The target is the anti-sigma F factor antagonist from Thermoanaerobacteraceae.

Here is its sequence: MGAKFSKKDSTLVVKIEGELDHHEAERVKRAIDEEYEKKSCKNMIFELKNLTFMDSSGIGVIIGRYKKVKNNGGKVAIVNANQHLKKVIEVSGLLRIIKCYNSLEEAIKDM

And here is our starting nanobody, numbered sequentially along the chain: QVQLQESGGGLVQAGGSLRLSCAASGSIKIVLLDTWYRQAPGKQREWVATMLLGGNQHYASSVEGRFTLSRDNAKNTVYLQMNSLKPEDTAVYYCNLDQRNDDYWGQGTQVTVSS

Every structure and binding effect we discuss is inferred by computation rather than observed.

Our first mutant makes two swaps in the binder's CDR2 loop, L52->F and H58->Y, and it should bind less tightly than the starting design. Originally, L52 rests against target G93, while H58 sits against target I59 and S92 and hydrogen-bonds to the S92 backbone. With both side chains enlarged, the nanobody cannot be placed with confidence. We can't divide the blame from this pair, and the starting design remains the running best.

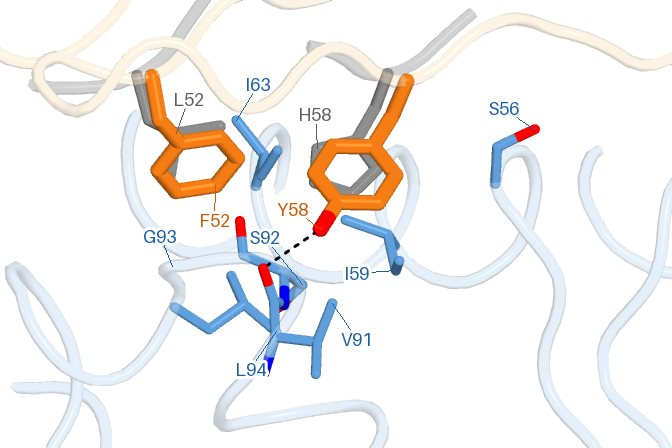
L52->F and H58->Y near target I59, S92 and G93, with old side chains gray, new ones orange and target residues blue. The close-ups each come from a single predicted structure, whose polar contacts are dashed; the discussion ignores those that don't recur across predictions.

Now take H58->Y by itself. Its predicted binding outlook is negative. Histidine offers hydrogen-bonding nitrogens on a compact ring, whereas tyrosine holds its hydroxyl farther out, which may spoil the bond to the target's S92 backbone. There is no reliable structure to confirm that, but this swap alone is enough to hurt.

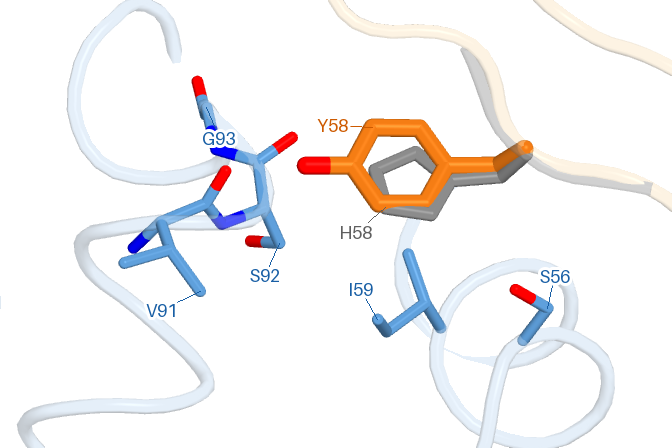
H58->Y laid onto the earlier design's pose, beside target S56, I59 and S92.

Over in CDR3, D98->E is predicted to disfavor complex formation relative to the running best. The binder's aspartate forms salt bridges with K67 and K70 on a target helix. Glutamate keeps the charge and adds a methylene, yet the binding arrangement becomes uncertain. So reach may matter here as well as charge.

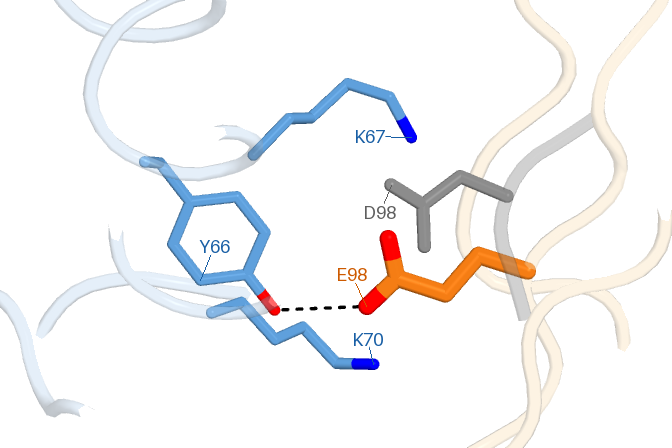
D98->E with target Y66, K67 and K70.

Pair L33->V in CDR1 with D98->Q, and we expect the mutant to bind less tightly than the running best. The binder's L33 nestles against target Y66, K67 and I97. Valine is shorter, and glutamine at 98 has no charge to offer the target's lysines. Either could matter, but no dependable complex emerges to tell us.

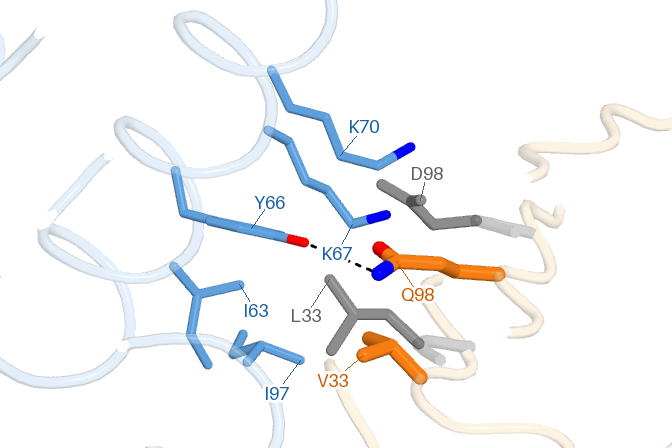
L33->V and D98->Q among target Y66, K67, K70 and I97.

For N56->Y in CDR2 with R100->G in CDR3, the computed outlook is unfavorable. The binder's N56 hydrogen-bonds to the backbone of target V91 and lies against S92 and G93, where tyrosine may be too bulky. Its R100 bonds to target K70 through the main chain, which glycine retains but makes more flexible. The mutant's own contacts are unresolved.

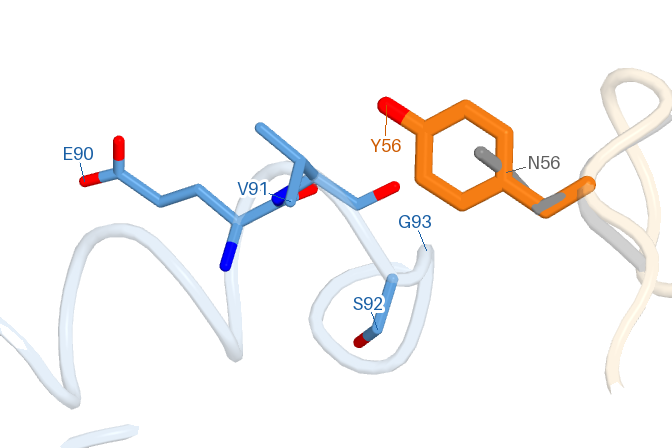
N56->Y superimposed on the earlier pose, near target V91, S92 and G93.

Relative to the running best, L33->I with R100->W seems to disfavor the modelled complex. Isoleucine branches closer to the backbone than leucine, which could alter the fit against target Y66 and I97. Tryptophan puts a large ring on the residue whose backbone meets target K70. Without a trustworthy structure, both explanations remain guesses.

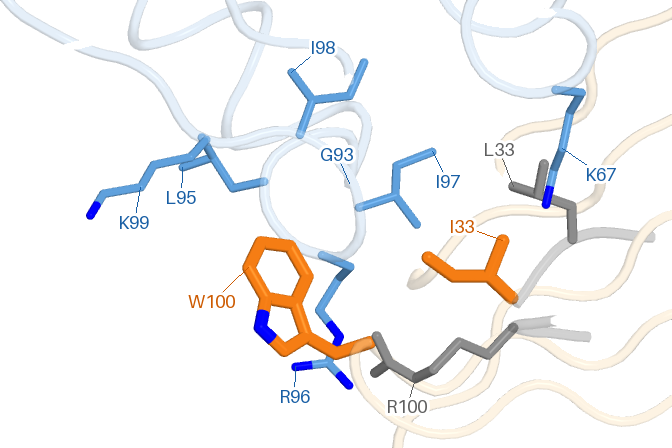
L33->I and R100->W with target K67, R96 and I97.

The mutant combining L33->A and N56->Q is expected to bind more weakly than the running best. Alanine removes most of the hydrophobic surface that meets target Y66, K67 and I97. Glutamine keeps the amide but may overshoot the target's V91 backbone. The calculation settles on no clear arrangement, and we can't separate the two effects.

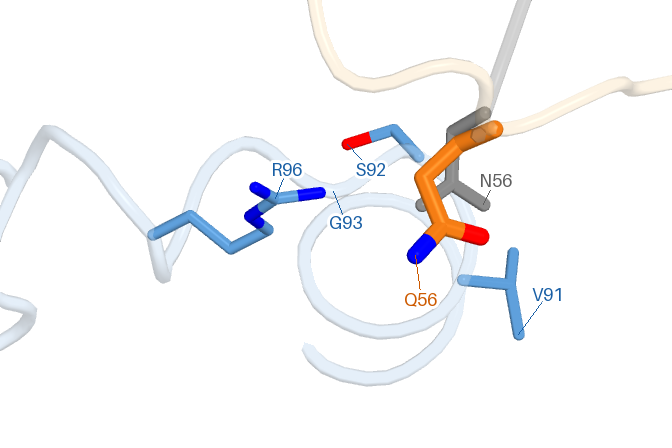
N56->Q beside target V91, S92 and G93.

Next is L32->F in CDR1, with a negative predicted outlook for binding. The binder's leucine only grazes target Y66 and I97, yet with phenylalanine the nanobody has no convincing placement. Such faint contacts don't explain the result.

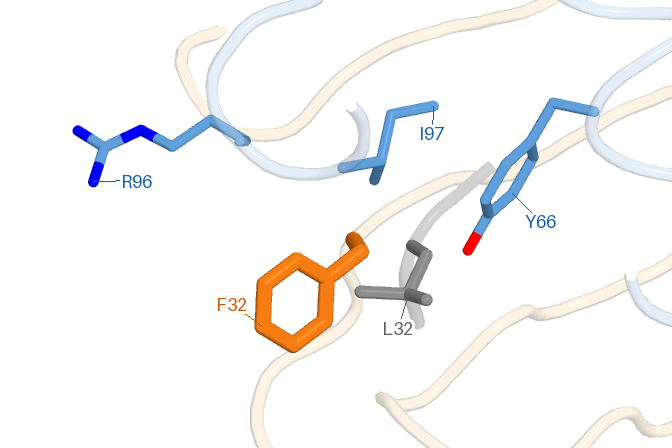
L32->F near target Y66, R96 and I97.

Back in CDR2, L53->Y is computed to make complex formation less favorable. The binder's L53 leans on target R96 and hydrogen-bonds to it through its own backbone. Aromatic rings can stack well on arginine, but we get no reliable structure showing that here, and leucine stays.

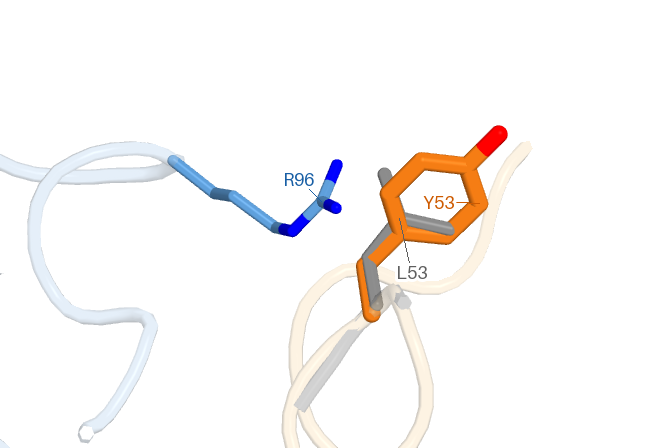
L53->Y next to target R96.

With N56->I and D98->Y together, predicted binding is weaker than for the running best. Isoleucine's side chain can't hydrogen-bond to target V91, and tyrosine can't replace the salt bridges to target K67 and K70. Either loss is a plausible cause, though where the new side chains sit is uncertain.

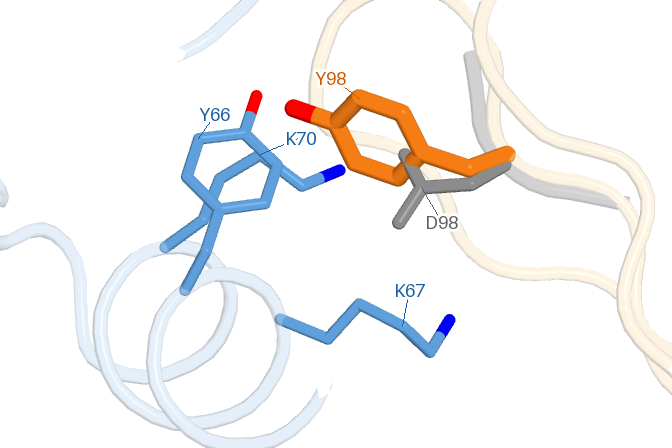
D98->Y placed on the earlier pose, with target Y66, K67 and K70.

What about D98->V with R100->Q? The binding forecast is negative. Glutamine could in principle keep the backbone bond to target K70, but valine puts a hydrocarbon where the target's lysines had an acidic partner. That makes valine the likelier suspect, though we have neither a firm structure nor a separate test.

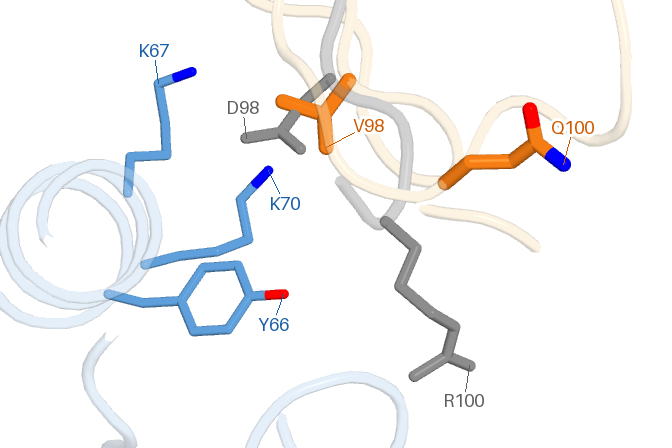
D98->V and R100->Q overlaid on the earlier pose, by target Y66, K67 and K70.

Now take two CDR1 neighbors, L32->I and L33->M. Relative to the running best, they are predicted to favor complex formation. Where L32 only brushed the target, I32 settles against its Y66 and K70. M33 keeps the contacts with target Y66 and K67, though not I97. The binder's CDR3 also responds: D98 presses against target K70, and the D102 backbone hydrogen-bonds to that lysine. Flexible methionine and a reshaped neighbor may let both loops fit the helix better, but the credit belongs to the pair. We carry both forward as the running best.

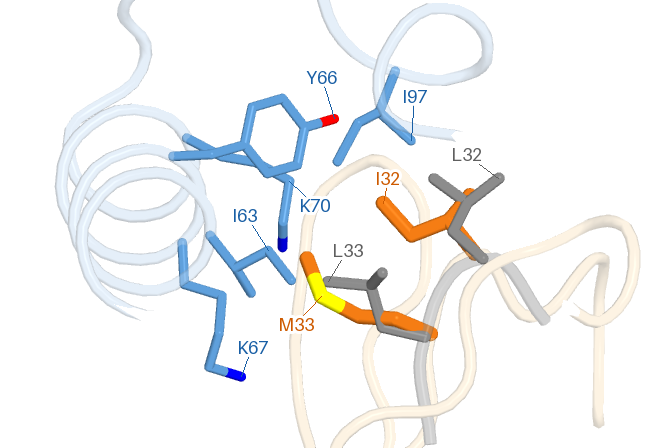
L32->I and L33->M among target Y66, K67, K70 and I97.

On that background, Y59->L in CDR2 with N96->Q in CDR3 is expected to bind far less tightly. The binder's Y59 only skims target S56, while its N96 hydrogen-bonds to target K67. A longer amide could misplace that bond, or the tyrosine could be supporting the nanobody's own shape. The complex is too uncertain to decide, and neither swap is kept.

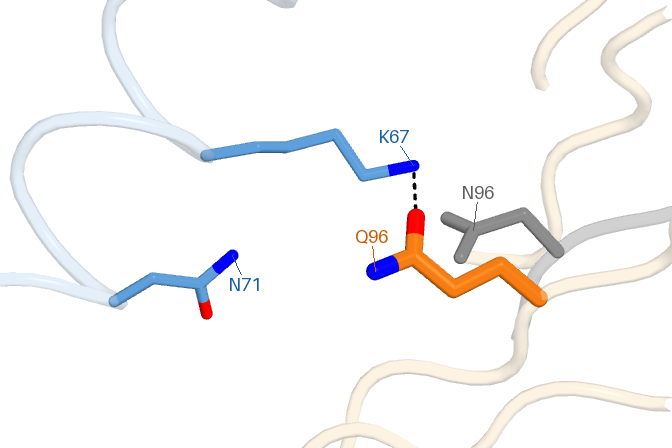
N96->Q with target K67 and N71.

We return to L52->F, now as a single swap on the running best. The predicted binding outlook is strongly positive. In this background, leucine touches target I63, G93 and L94. Phenylalanine keeps those and also reaches S92, R96 and I97. Its broad ring plausibly fills a largely hydrophobic patch, where the target's G93, lacking a side chain, leaves room.

Elsewhere, the binder's M33 picks up target I97, and its R100 gains a main-chain hydrogen bond to target K70 and a bond to the R96 backbone. In exchange, binder I32 loses target Y66 and K70, and binder N56 loses G93. This mutant becomes the running best. The setback in our first mutant may therefore have come from H58->Y, although CDR1 has also changed since then.

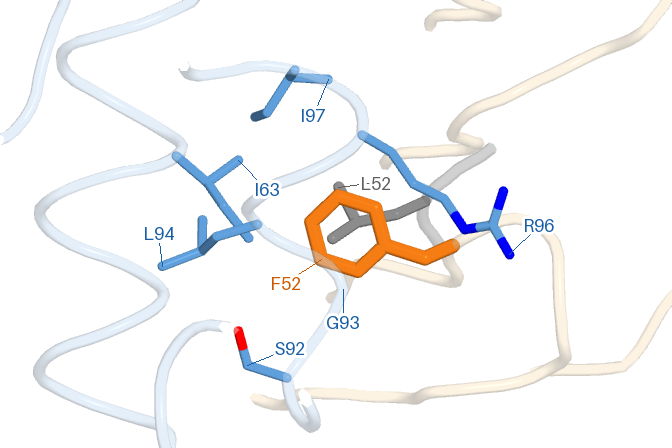
L52->F with target I63, S92, G93, L94, R96 and I97.

Next door, L53->V seems to disfavor the computed complex relative to the running best. Valine still touches target R96, but the hydrogen bond from the binder's backbone disappears. A side-chain swap can evidently disturb a main-chain interaction. Since tyrosine also fared worse, leucine's particular shape may suit this spot, and we keep it.

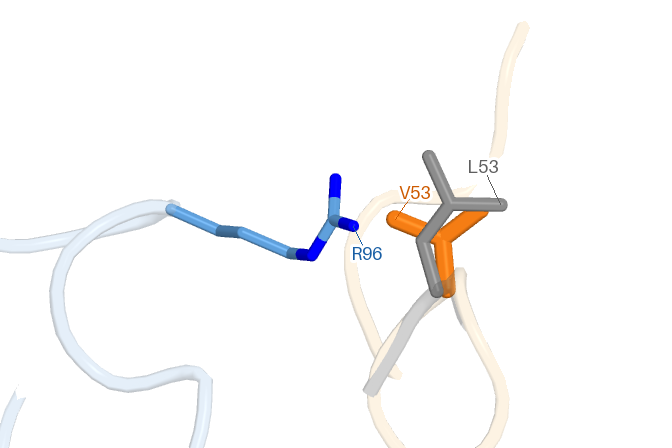
L53->V beside target R96.

Revisiting D98->E on this background gives a mutant expected to bind less tightly than the running best. Glutamate keeps aspartate's hydrogen bond to target Y66 and its salt bridges to K67 and K70, and adds packing against Y66. The cost seems to lie elsewhere. Binder M33 loses target I63, and binder R100 loses its bonds to target K70 and R96, although the neighboring N101 backbone picks up K70. The extra length may be nudging the loops, and aspartate stays.

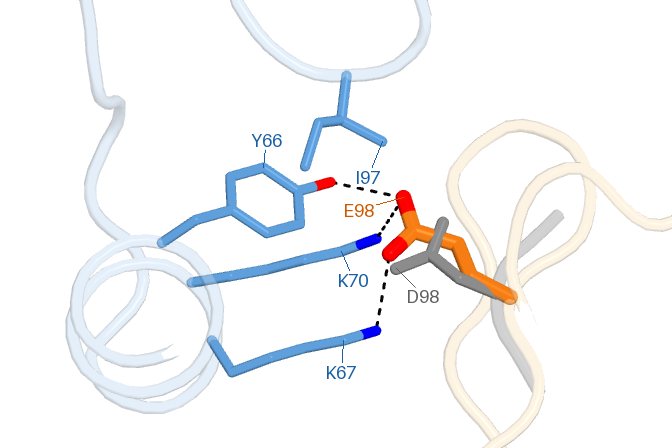
D98->E among target Y66, K67, K70 and I97.

For H58->Y with N101->G in CDR3, the computed outlook is strongly negative. By now the binder's H58 hydrogen-bonds to target S56 as well as the S92 backbone, and is tucked against both serines and I59. Its N101 hardly reaches target K70. The mutant can't be positioned reliably. Tyrosine is the natural suspect, having hurt on its own, but glycine may add to the damage.

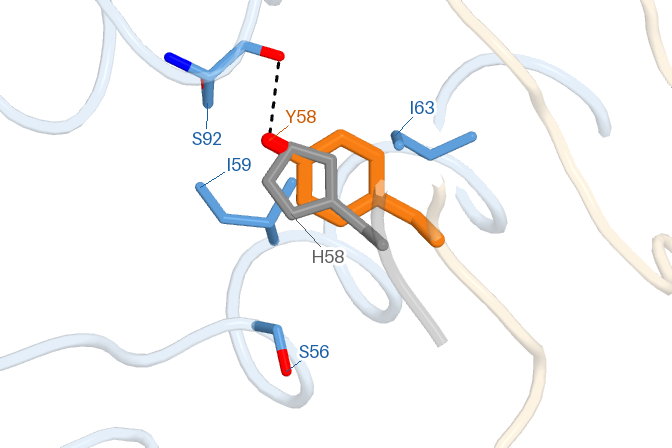
H58->Y near target S56, I59, I63 and S92.

Combine D34->T in CDR1 with D98->E, and predicted complex formation is about unchanged. Neither residue at binder position 34 makes a lasting target contact. E98 retains the hydrogen bond and salt bridges, and lies against target Y66 and K70. Meanwhile, binder M33 loses target I63, and the L53 and R100 backbones lose their bonds to target R96 and K70, respectively. Since D98->E alone was worse, threonine seems to compensate, though the contacts don't show how. The running best stands.

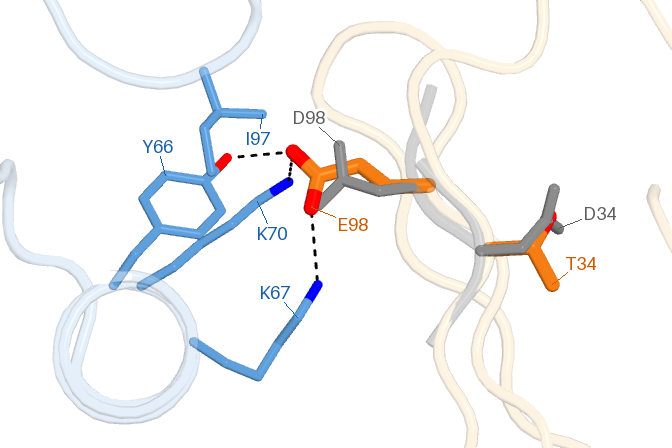
D34->T and D98->E with target Y66, K67, K70 and I97.

So the best design overall carries L32->I, L33->M and L52->F. It is predicted to bind far better than the start, with moderate confidence in its modelled interface.

Here is its sequence: QVQLQESGGGLVQAGGSLRLSCAASGSIKIVIMDTWYRQAPGKQREWVATMFLGGNQHYASSVEGRFTLSRDNAKNTVYLQMNSLKPEDTAVYYCNLDQRNDDYWGQGTQVTVSS

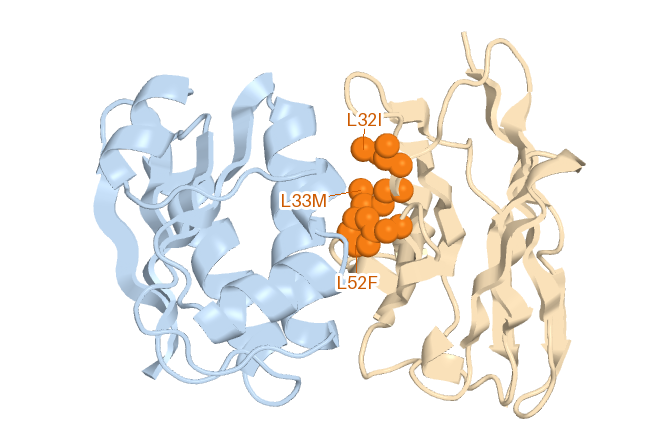
The whole final complex, with the target pale blue, the binder pale orange and the side chains changed from the start as orange spheres.

What does this target want from a binder? The predictions favor hydrophobic coverage of its I63, L94 and I97, above all by phenylalanine at binder position 52. Methionine at binder position 33 extends that coverage to target Y66, though its benefit appears only in a pair with I32. The framework's W47 rests on target G60, and the binder's T50 on I63.

Around that patch, the predictions favor compact polar side chains: histidine at 58 for target S56 and S92, and asparagine at 56 for the target's V91 backbone. Leucine at 53 suits target R96. The target's K67 and K70 are met by the binder's acidic D98 and D103, helped by N96 and the R100 backbone, with framework Y37 and W105 against target K67.

As for what to avoid, the predictions go against tyrosine at binder position 58, tyrosine or valine at 53, and phenylalanine at 32. Glutamate at 98 breaks even only alongside D34->T. Removing that charge, or replacing N56 or N96, also looks unfavorable, though those swaps come only in pairs. Added bulk is favored at 52, while the polar contacts are best left with the length and charge they have.